Biochemist: The target is a phytocyanin domain-containing protein from Apioideae, possibly just one domain: MGQKVAITVPDTAPKQLATPAPVSSSGKDMSDDAVTTHIVGDEFGWSPSSGGASDYKAWASNRIFLVGDVLVFKFVNKLQDVALVPKSAYENCDTKKSAIAVYKTSPATVILNSAGYHYFTTTNPLMCDFGQQLVVNVRGR

The starting nanobody is: QVQLVETGGGLVQPGGSLRLSCTASGFTISTYFMTWYRQAPGKQRELVAVIEPSGDRTNYTDSVRGRFTISRDNTKNMVYLQMNSLKPEDTAVYYCNVVGTESWGQGTQVTVSS

The two are predicted to dock like this:
């Protein structure tokens, strides 16, 4: 982890999010064999941020998520978690009773098994309110 | 090395007030979310309050909302918890913590009893 990221925990300042893959005109179908592993938040990891949910929205906007891809959430064990939740729980930070799945061990490895929107937050509503939230739109292969 | 030292605890009667302080060393708190946790005997440690790096936004667990105030002074590398209208159920060891770390100090004991 870079010194700036470790000390300041900024949402965007010294780091660029990964650029989209170049558009290829080769015609080869690489998607059948390629599974992409996405490190959520890159070096920043899975944490509340001053930019709120928009920081993870920006991270996600630079990426294409396909069925079979993997999200990896890195956080402090025993203090934080990842919760897969319905859209309504995501929007209202009502995560305690509505979680579909909870991942309490970091790194949390989540396989994107279906197309459509997937909503992630934390079971801690105080942190959800500070934007520990991610939505991804998963495309079919 | 990250170190956190909590002070300001004590024995107080119900309805009383205490102000806890957390002094951070080995790093600068100014870019981190800071928290207070508490742990009563026989209970799990619970998150009490959180404050963003700038100090502009805070949040609290329901049992303390309206009675406790978290604040920070980034120039002194300190975090505070003002506790008013204290109740016996607030009796616990209080810890500050940096979001994203497992660094804990010894905590400071708060005891509320008549």
């Amino acid at each position: 982890m870079g010194q700036k990221v470790a000390i300041t925990v900024p949402d965007t300042a010294p780091k660029q999010l990964a650029t989209p893959a170049p558009v290829s005109s080769s015609g080869k179908d690489m998607s059948d064999d390629a599974v992409t592993t996405h490190i959520v938040g890159d070096e920043f990891g899975w944490s509340p941020s001053s930019g709120g949910a928009s920081d993870y929205k920006a991270w996600a906007s630079n990426r294409i998520f396909l069925v079979g891809d993997v999200l990896v959430f890195k956080f402090v064990n025993k203090l934080q978690d990842v919760a897969l939740v319905p859209k309504s729980a995501y929007e209202n930070c009502d995560t305690k009773k509505s979680a579909i799945a909870v991942y309490k061990t970091s790194p949390a490895t989540v396989i994107l098994n279906s197309a459509g929107y997937h909503y992630f937050t934390t079971t801690n509503p105080l942190m959800c309110d500070f934007g520990q939230q991610l939505v991804v739109n998963v495309r079919g292969r | 090395q990250v170190q956190l030292v909590e002070t300001g605890g004590g024995l107080v009667q119900p309805g009383g007030s205490l102000r806890l302080s957390c002094t951070a060393s080995g790093f600068t708190i100014s870019t981190y979310f800071m928290t207070w946790y508490r742990q009563a005997p026989g209970k799990q440690r619970e998150l009490v309050a959180v404050i963003e790096p700038s100090g502009d936004r805070t949040n609290y667990t329901d049992s303390v909302r309206g009675r406790f105030t978290i604040s920070r002074d980034n120039t002194k590398n300190m975090v505070y918890l003002q506790m008013n209208s204290l109740k016996p159920e607030d009796t616990a060891v209080y810890y500050c913590n940096v979001v994203g770390t497992e660094s804990w100090g010894q905590g400071t004991q708060v005891t509320v009893s008549s």

Where does it sit?

Structural biologist: On the target's helical L126, M127, D129 and F130, and on loops including V9, P48, S49, V76 and L79. Numbering is sequential along each chain, with no antibody scheme. All structures, and all verdicts on binding, are computed rather than measured.

Biochemist: What do F33->I in CDR1 and G100->S in CDR3 do?

Structural biologist: Predicted affinity is higher, making this the running best. I33 keeps the packing on target P48, S49 and F130, while S100 adds a hydrogen bond to target S47. The pose shifts, and binder R57 gains a salt bridge to target D129. Either substitution could be responsible.

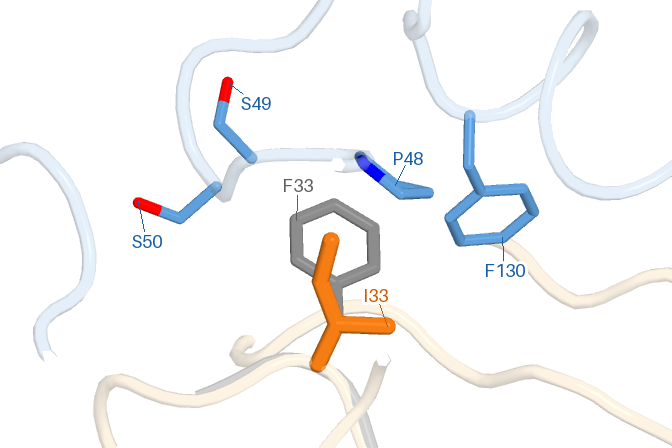
F33->I beside target P48, S49, S50 and F130, with the old side chain gray, the new orange and the target blue. The close-ups each come from a single predicted structure, whose polar contacts are dashed; a bond that most other predictions lack is treated as absent in the text.

Biochemist: And R57->W in CDR2, with S103->Y?

Structural biologist: This mutant is expected to be a far weaker binder, with no reliable pose. Tryptophan cannot replace arginine's salt bridge to target D129, a likely cause, since S103 hardly reaches the target.

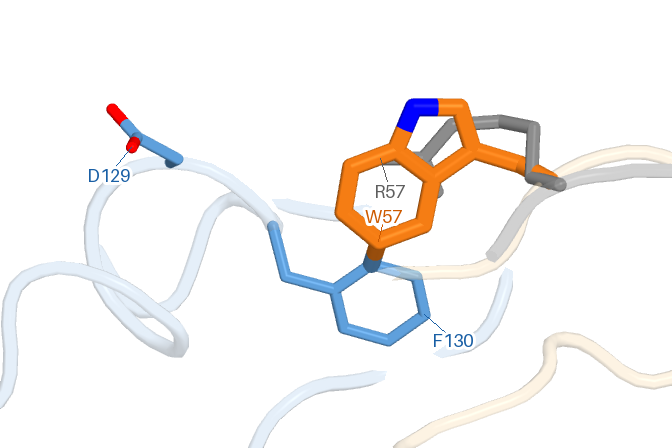
R57->W with target D129 and F130.

Biochemist: What about Y32->F and E52->L?

Structural biologist: Predicted affinity is lower. The pose moves, and residue 32 trades target V9 for P14 and Q16. In CDR2, L52 rests against target F130, which glutamate only grazes, but the added hydrophobic contact brings no net benefit.

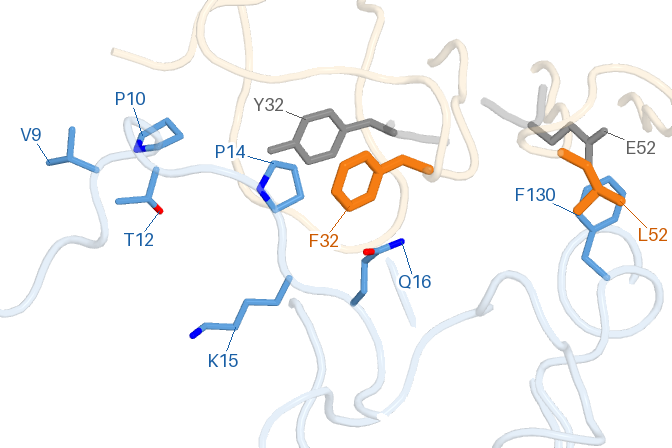
Y32->F and E52->L with target V9, P14, Q16 and F130.

Biochemist: T31->R together with N59->K?

Structural biologist: Expect a much weaker binder, with no dependable placement. In CDR2, N59 lies against target L126 and hydrogen-bonds to D129. Lysine complements that aspartate's charge but may be too long; R31 could also contribute.

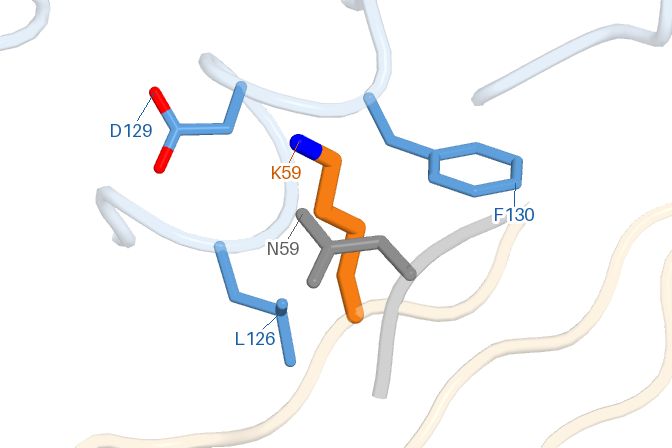
N59->K with target L126, D129 and F130.

Biochemist: How do E52->N and T101->N fare?

Structural biologist: They give higher predicted affinity and become the running best. N52 still only brushes target F130, and N101 gives up threonine's packing on target I7. The pose adjusts, bringing binder V2 onto target P10. The substituted residues' own contacts don't explain the gain.

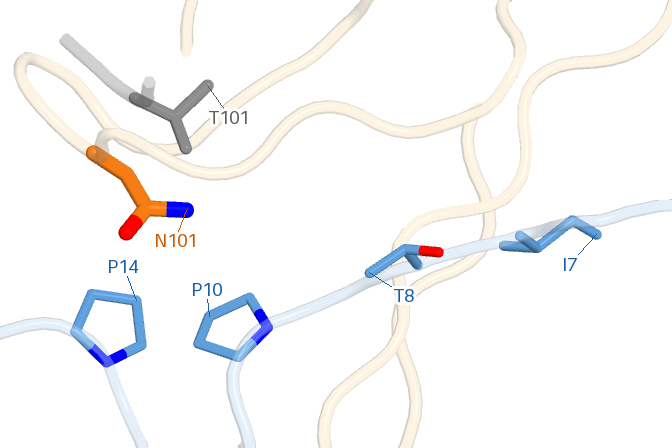
T101->N with target I7, T8, P10 and P14.

Biochemist: Then T31->S with N52->V?

Structural biologist: That is expected to be a weaker binder. In the running best, T31 hydrogen-bonds to target Q16, whereas S31 holds no steady contact. V52 packs against target F130, but the pose shifts and binder I33 loses target S50.

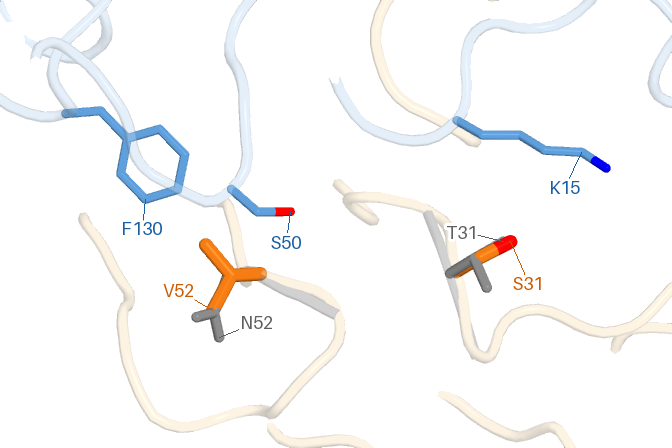
T31->S and N52->V with target K15, S50 and F130.

Biochemist: What happens with T31->P and S100->Y?

Structural biologist: Predicted affinity is much lower. Proline, which lacks a backbone NH, loses the bonds to target Q16. S100's hydrogen bonds to target S47 and Q80 also go, with tyrosine lying against A13 and P14 instead. The ring probably cannot fit serine's niche.

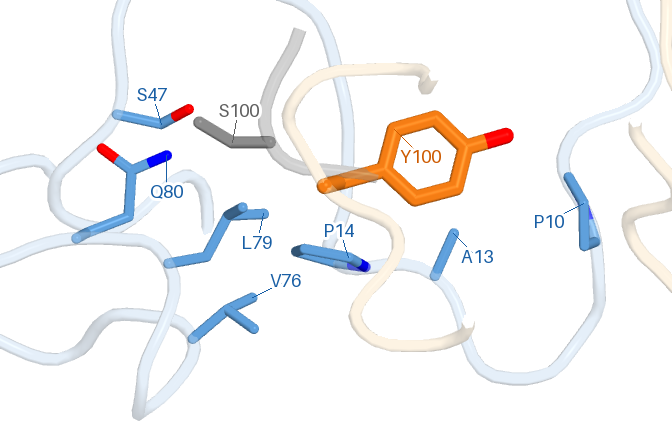
S100->Y with target A13, P14, S47 and Q80.

Biochemist: N59->H and S103->N?

Structural biologist: A far weaker binder is expected, and no trustworthy pose emerges. S103 is peripheral, so I suspect histidine cannot reproduce asparagine's fit against target L126 and D129.

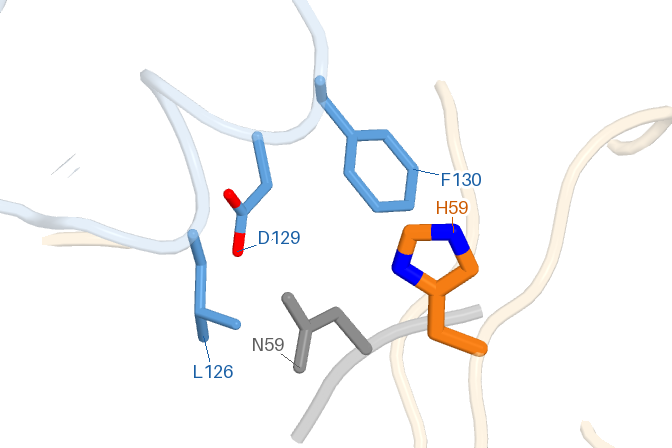
N59->H with target L126, D129 and F130.

Biochemist: What if CDR1 takes F27->R and Y32->V?

Structural biologist: Predicted affinity is about the same, and the running best stays. Both rings' contacts with target P14 disappear, as do binder T31's bonds to target Q16. That suggests these contacts contribute little.

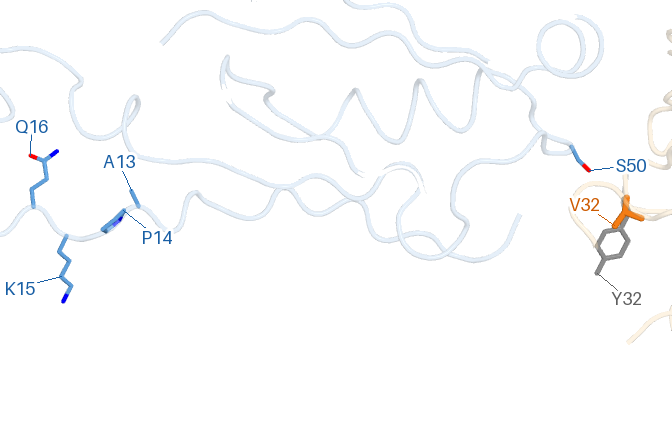
Y32->V with target P14, Q16 and S50.

Biochemist: And N59->Y with V99->L?

Structural biologist: This mutant has far lower predicted affinity and no convincing pose. Tyrosine replaces the asparagine bonded to target D129, while leucine enlarges a CDR3 side chain already against target P48. Either could crowd the interface.

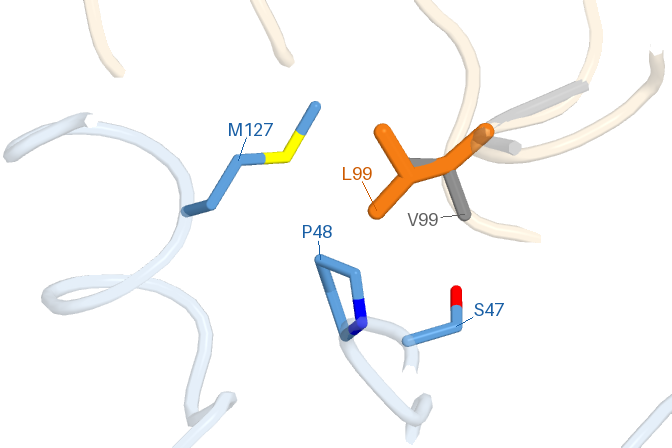
V99->L with target S47, P48 and M127.

Biochemist: How about F27->Y and N52->T?

Structural biologist: The pair is expected to make a weaker binder. Y27 loses phenylalanine's contact with target P14, and T52 settles against target F130. Since losing the P14 contact seems tolerable, threonine is the likelier cause.

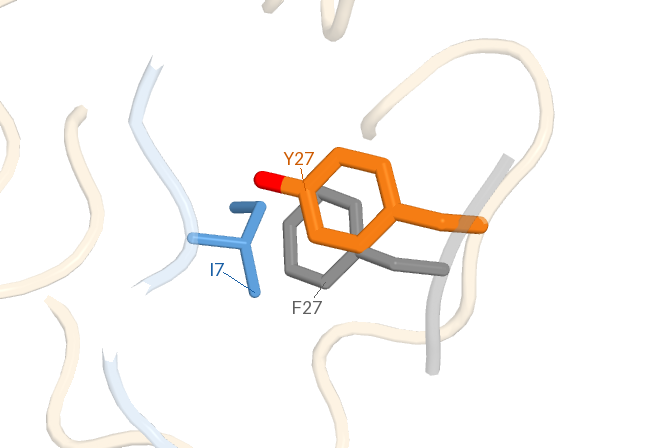
F27->Y with target I7.

Biochemist: F27->E plus I51->M?

Structural biologist: Predicted affinity is essentially unchanged, so neither is kept. E27 leaves target P14 as the pose shifts, and residue 51 only skims target F130 before and after. Position 27 apparently accepts either charge.

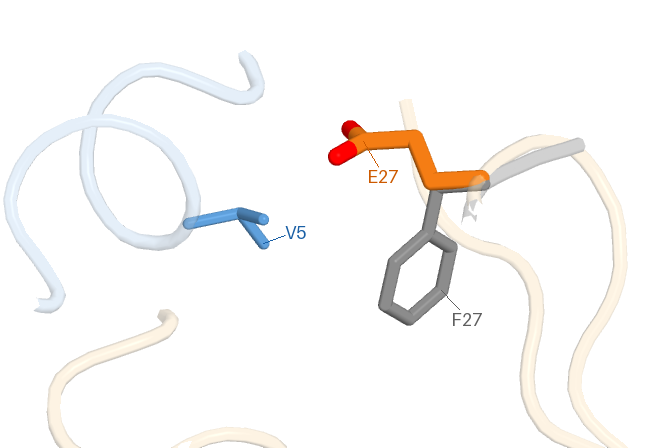
F27->E with target V5.

Biochemist: What comes of T31->S with V98->S?

Structural biologist: Lower predicted affinity. S31 retains hydrogen bonding to target Q16, but S98 loses valine's packing on target P14. Nearby, binder S100 loses its bonds to target S47 and Q80, which may matter more.

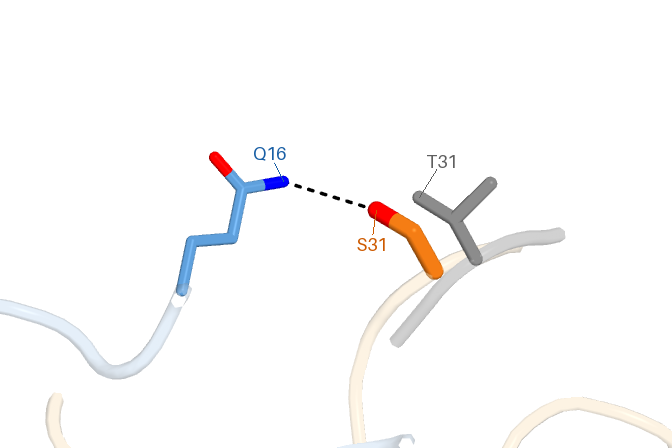
T31->S with target Q16.

Biochemist: I33->L and S103->Y?

Structural biologist: They are expected to yield a weaker binder. Leucine touches the same target residues as isoleucine, P48, S49, S50 and F130, and Y103 adds packing on target I7, V9 and P10. The contacts don't account for the decline.

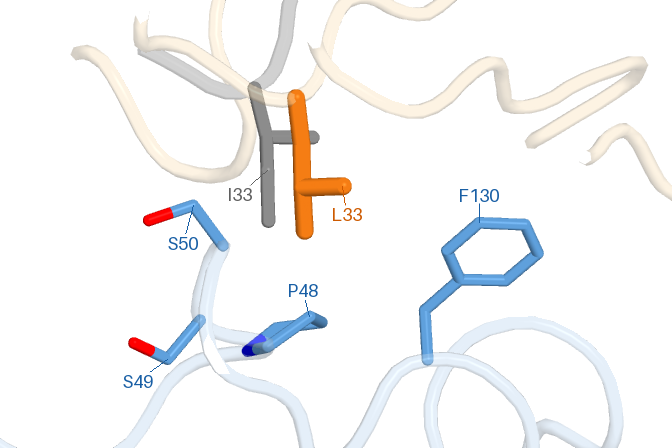
I33->L with target P48, S49, S50 and F130.

Biochemist: And F27->L with R57->E?

Structural biologist: Predicted affinity is far lower, and the model cannot place the nanobody confidently. Glutamate swaps the salt bridge to target D129 for likely repulsion. Given the tolerance at 27, I suspect the charge reversal.

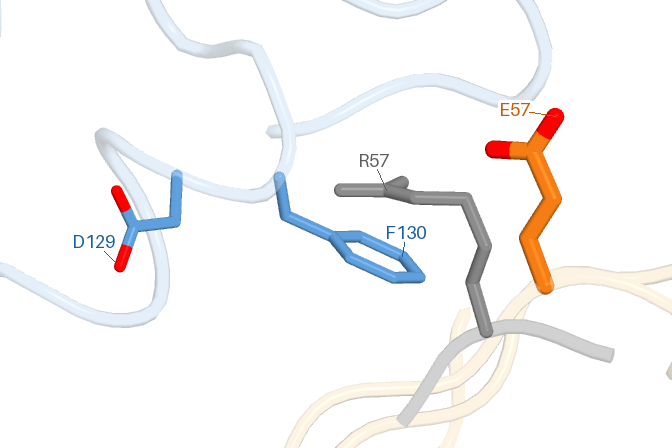
R57->E with target D129 and F130.

Biochemist: What do V50->I and E102->D do?

Structural biologist: This mutant is expected to be a stronger binder and becomes the running best. In CDR2, I50 keeps valine's contacts with target L126 and F130, perhaps filling the space better. In CDR3, the shorter D102 touches target L79 as well as V76. Binder T31's bonds to target Q16 vanish, while the nanobody's N-terminus finds target K4 and I7. Neither substitution can be credited alone.

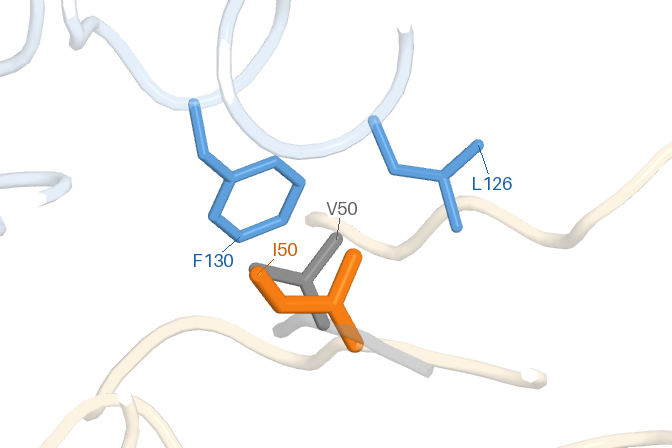
V50->I with target L126 and F130.

Biochemist: N52->I with T58->M?

Structural biologist: Predicted affinity is much lower. I52 presses on target F130, while residue 58 remains marginal. Like leucine, valine and threonine at 52, isoleucine adds F130 contact without a net gain, though the contacts don't show why the drop is so large.

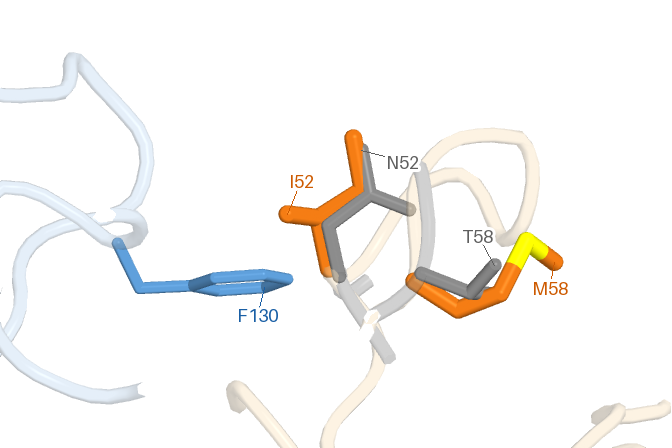
N52->I and T58->M with target F130.

Biochemist: And I50->L with R57->N?

Structural biologist: A weaker binder is expected. L50 still packs on target L126 and F130. N57 reaches F130 too, but loses arginine's salt bridge and its hydrogen bond to the D129 backbone, which plausibly explains the result.

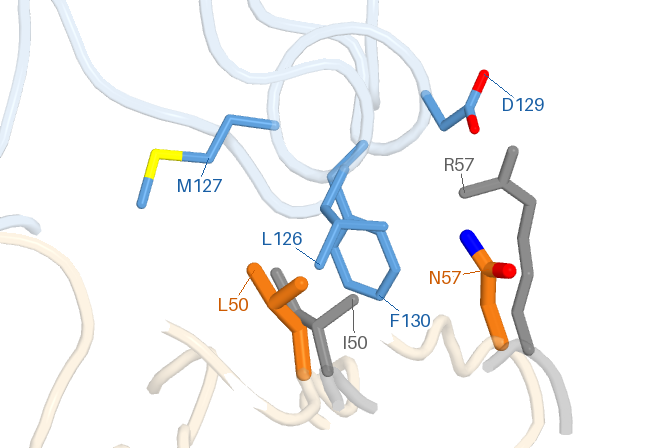
I50->L and R57->N with target L126, M127, D129 and F130.

Biochemist: Which design comes out best overall?

Structural biologist: The one carrying F33->I, V50->I, E52->N, G100->S, T101->N and E102->D. Its modelled interface is confident, and its predicted affinity is far higher than the starting nanobody's: QVQLVETGGGLVQPGGSLRLSCTASGFTISTYIMTWYRQAPGKQRELVAIINPSGDRTNYTDSVRGRFTISRDNTKNMVYLQMNSLKPEDTAVYYCNVVSNDSWGQGTQVTVSS

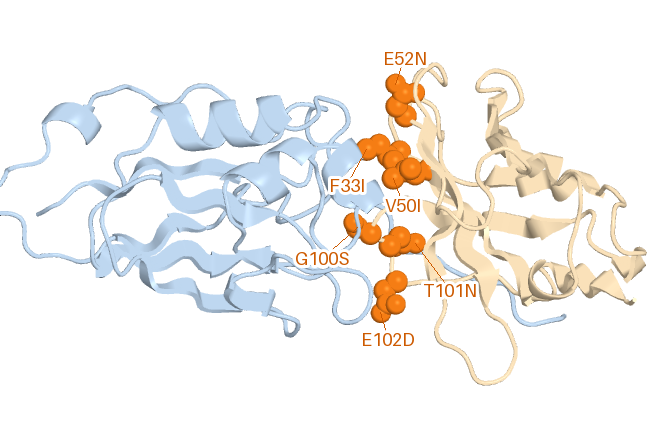
The final complex, with the target pale blue, the nanobody pale orange and the substituted side chains as orange spheres.

Biochemist: So what does this target want from a binder?

Structural biologist: The predictions favor arginine at 57 and asparagine at 59, both engaging target D129. They favor hydrophobic side chains around target P48, L126, M127 and F130, supplied by binder I33, L47, I50 and V99. In CDR3 they favor small polar residues: S100 bonding to target S47 and Q80, N101 to the T8 backbone, and D102 beside V76 and L79. Framework Y37 and W104 also cover target L79.

They disfavor losing the positive charge at 57, larger residues at 59, a bulky ring at 100, and side chains at 52 that pack on target F130. CDR1's contacts with target P14 and Q16 look dispensable. Because the substitutions come in pairs, each single-position preference remains an inference.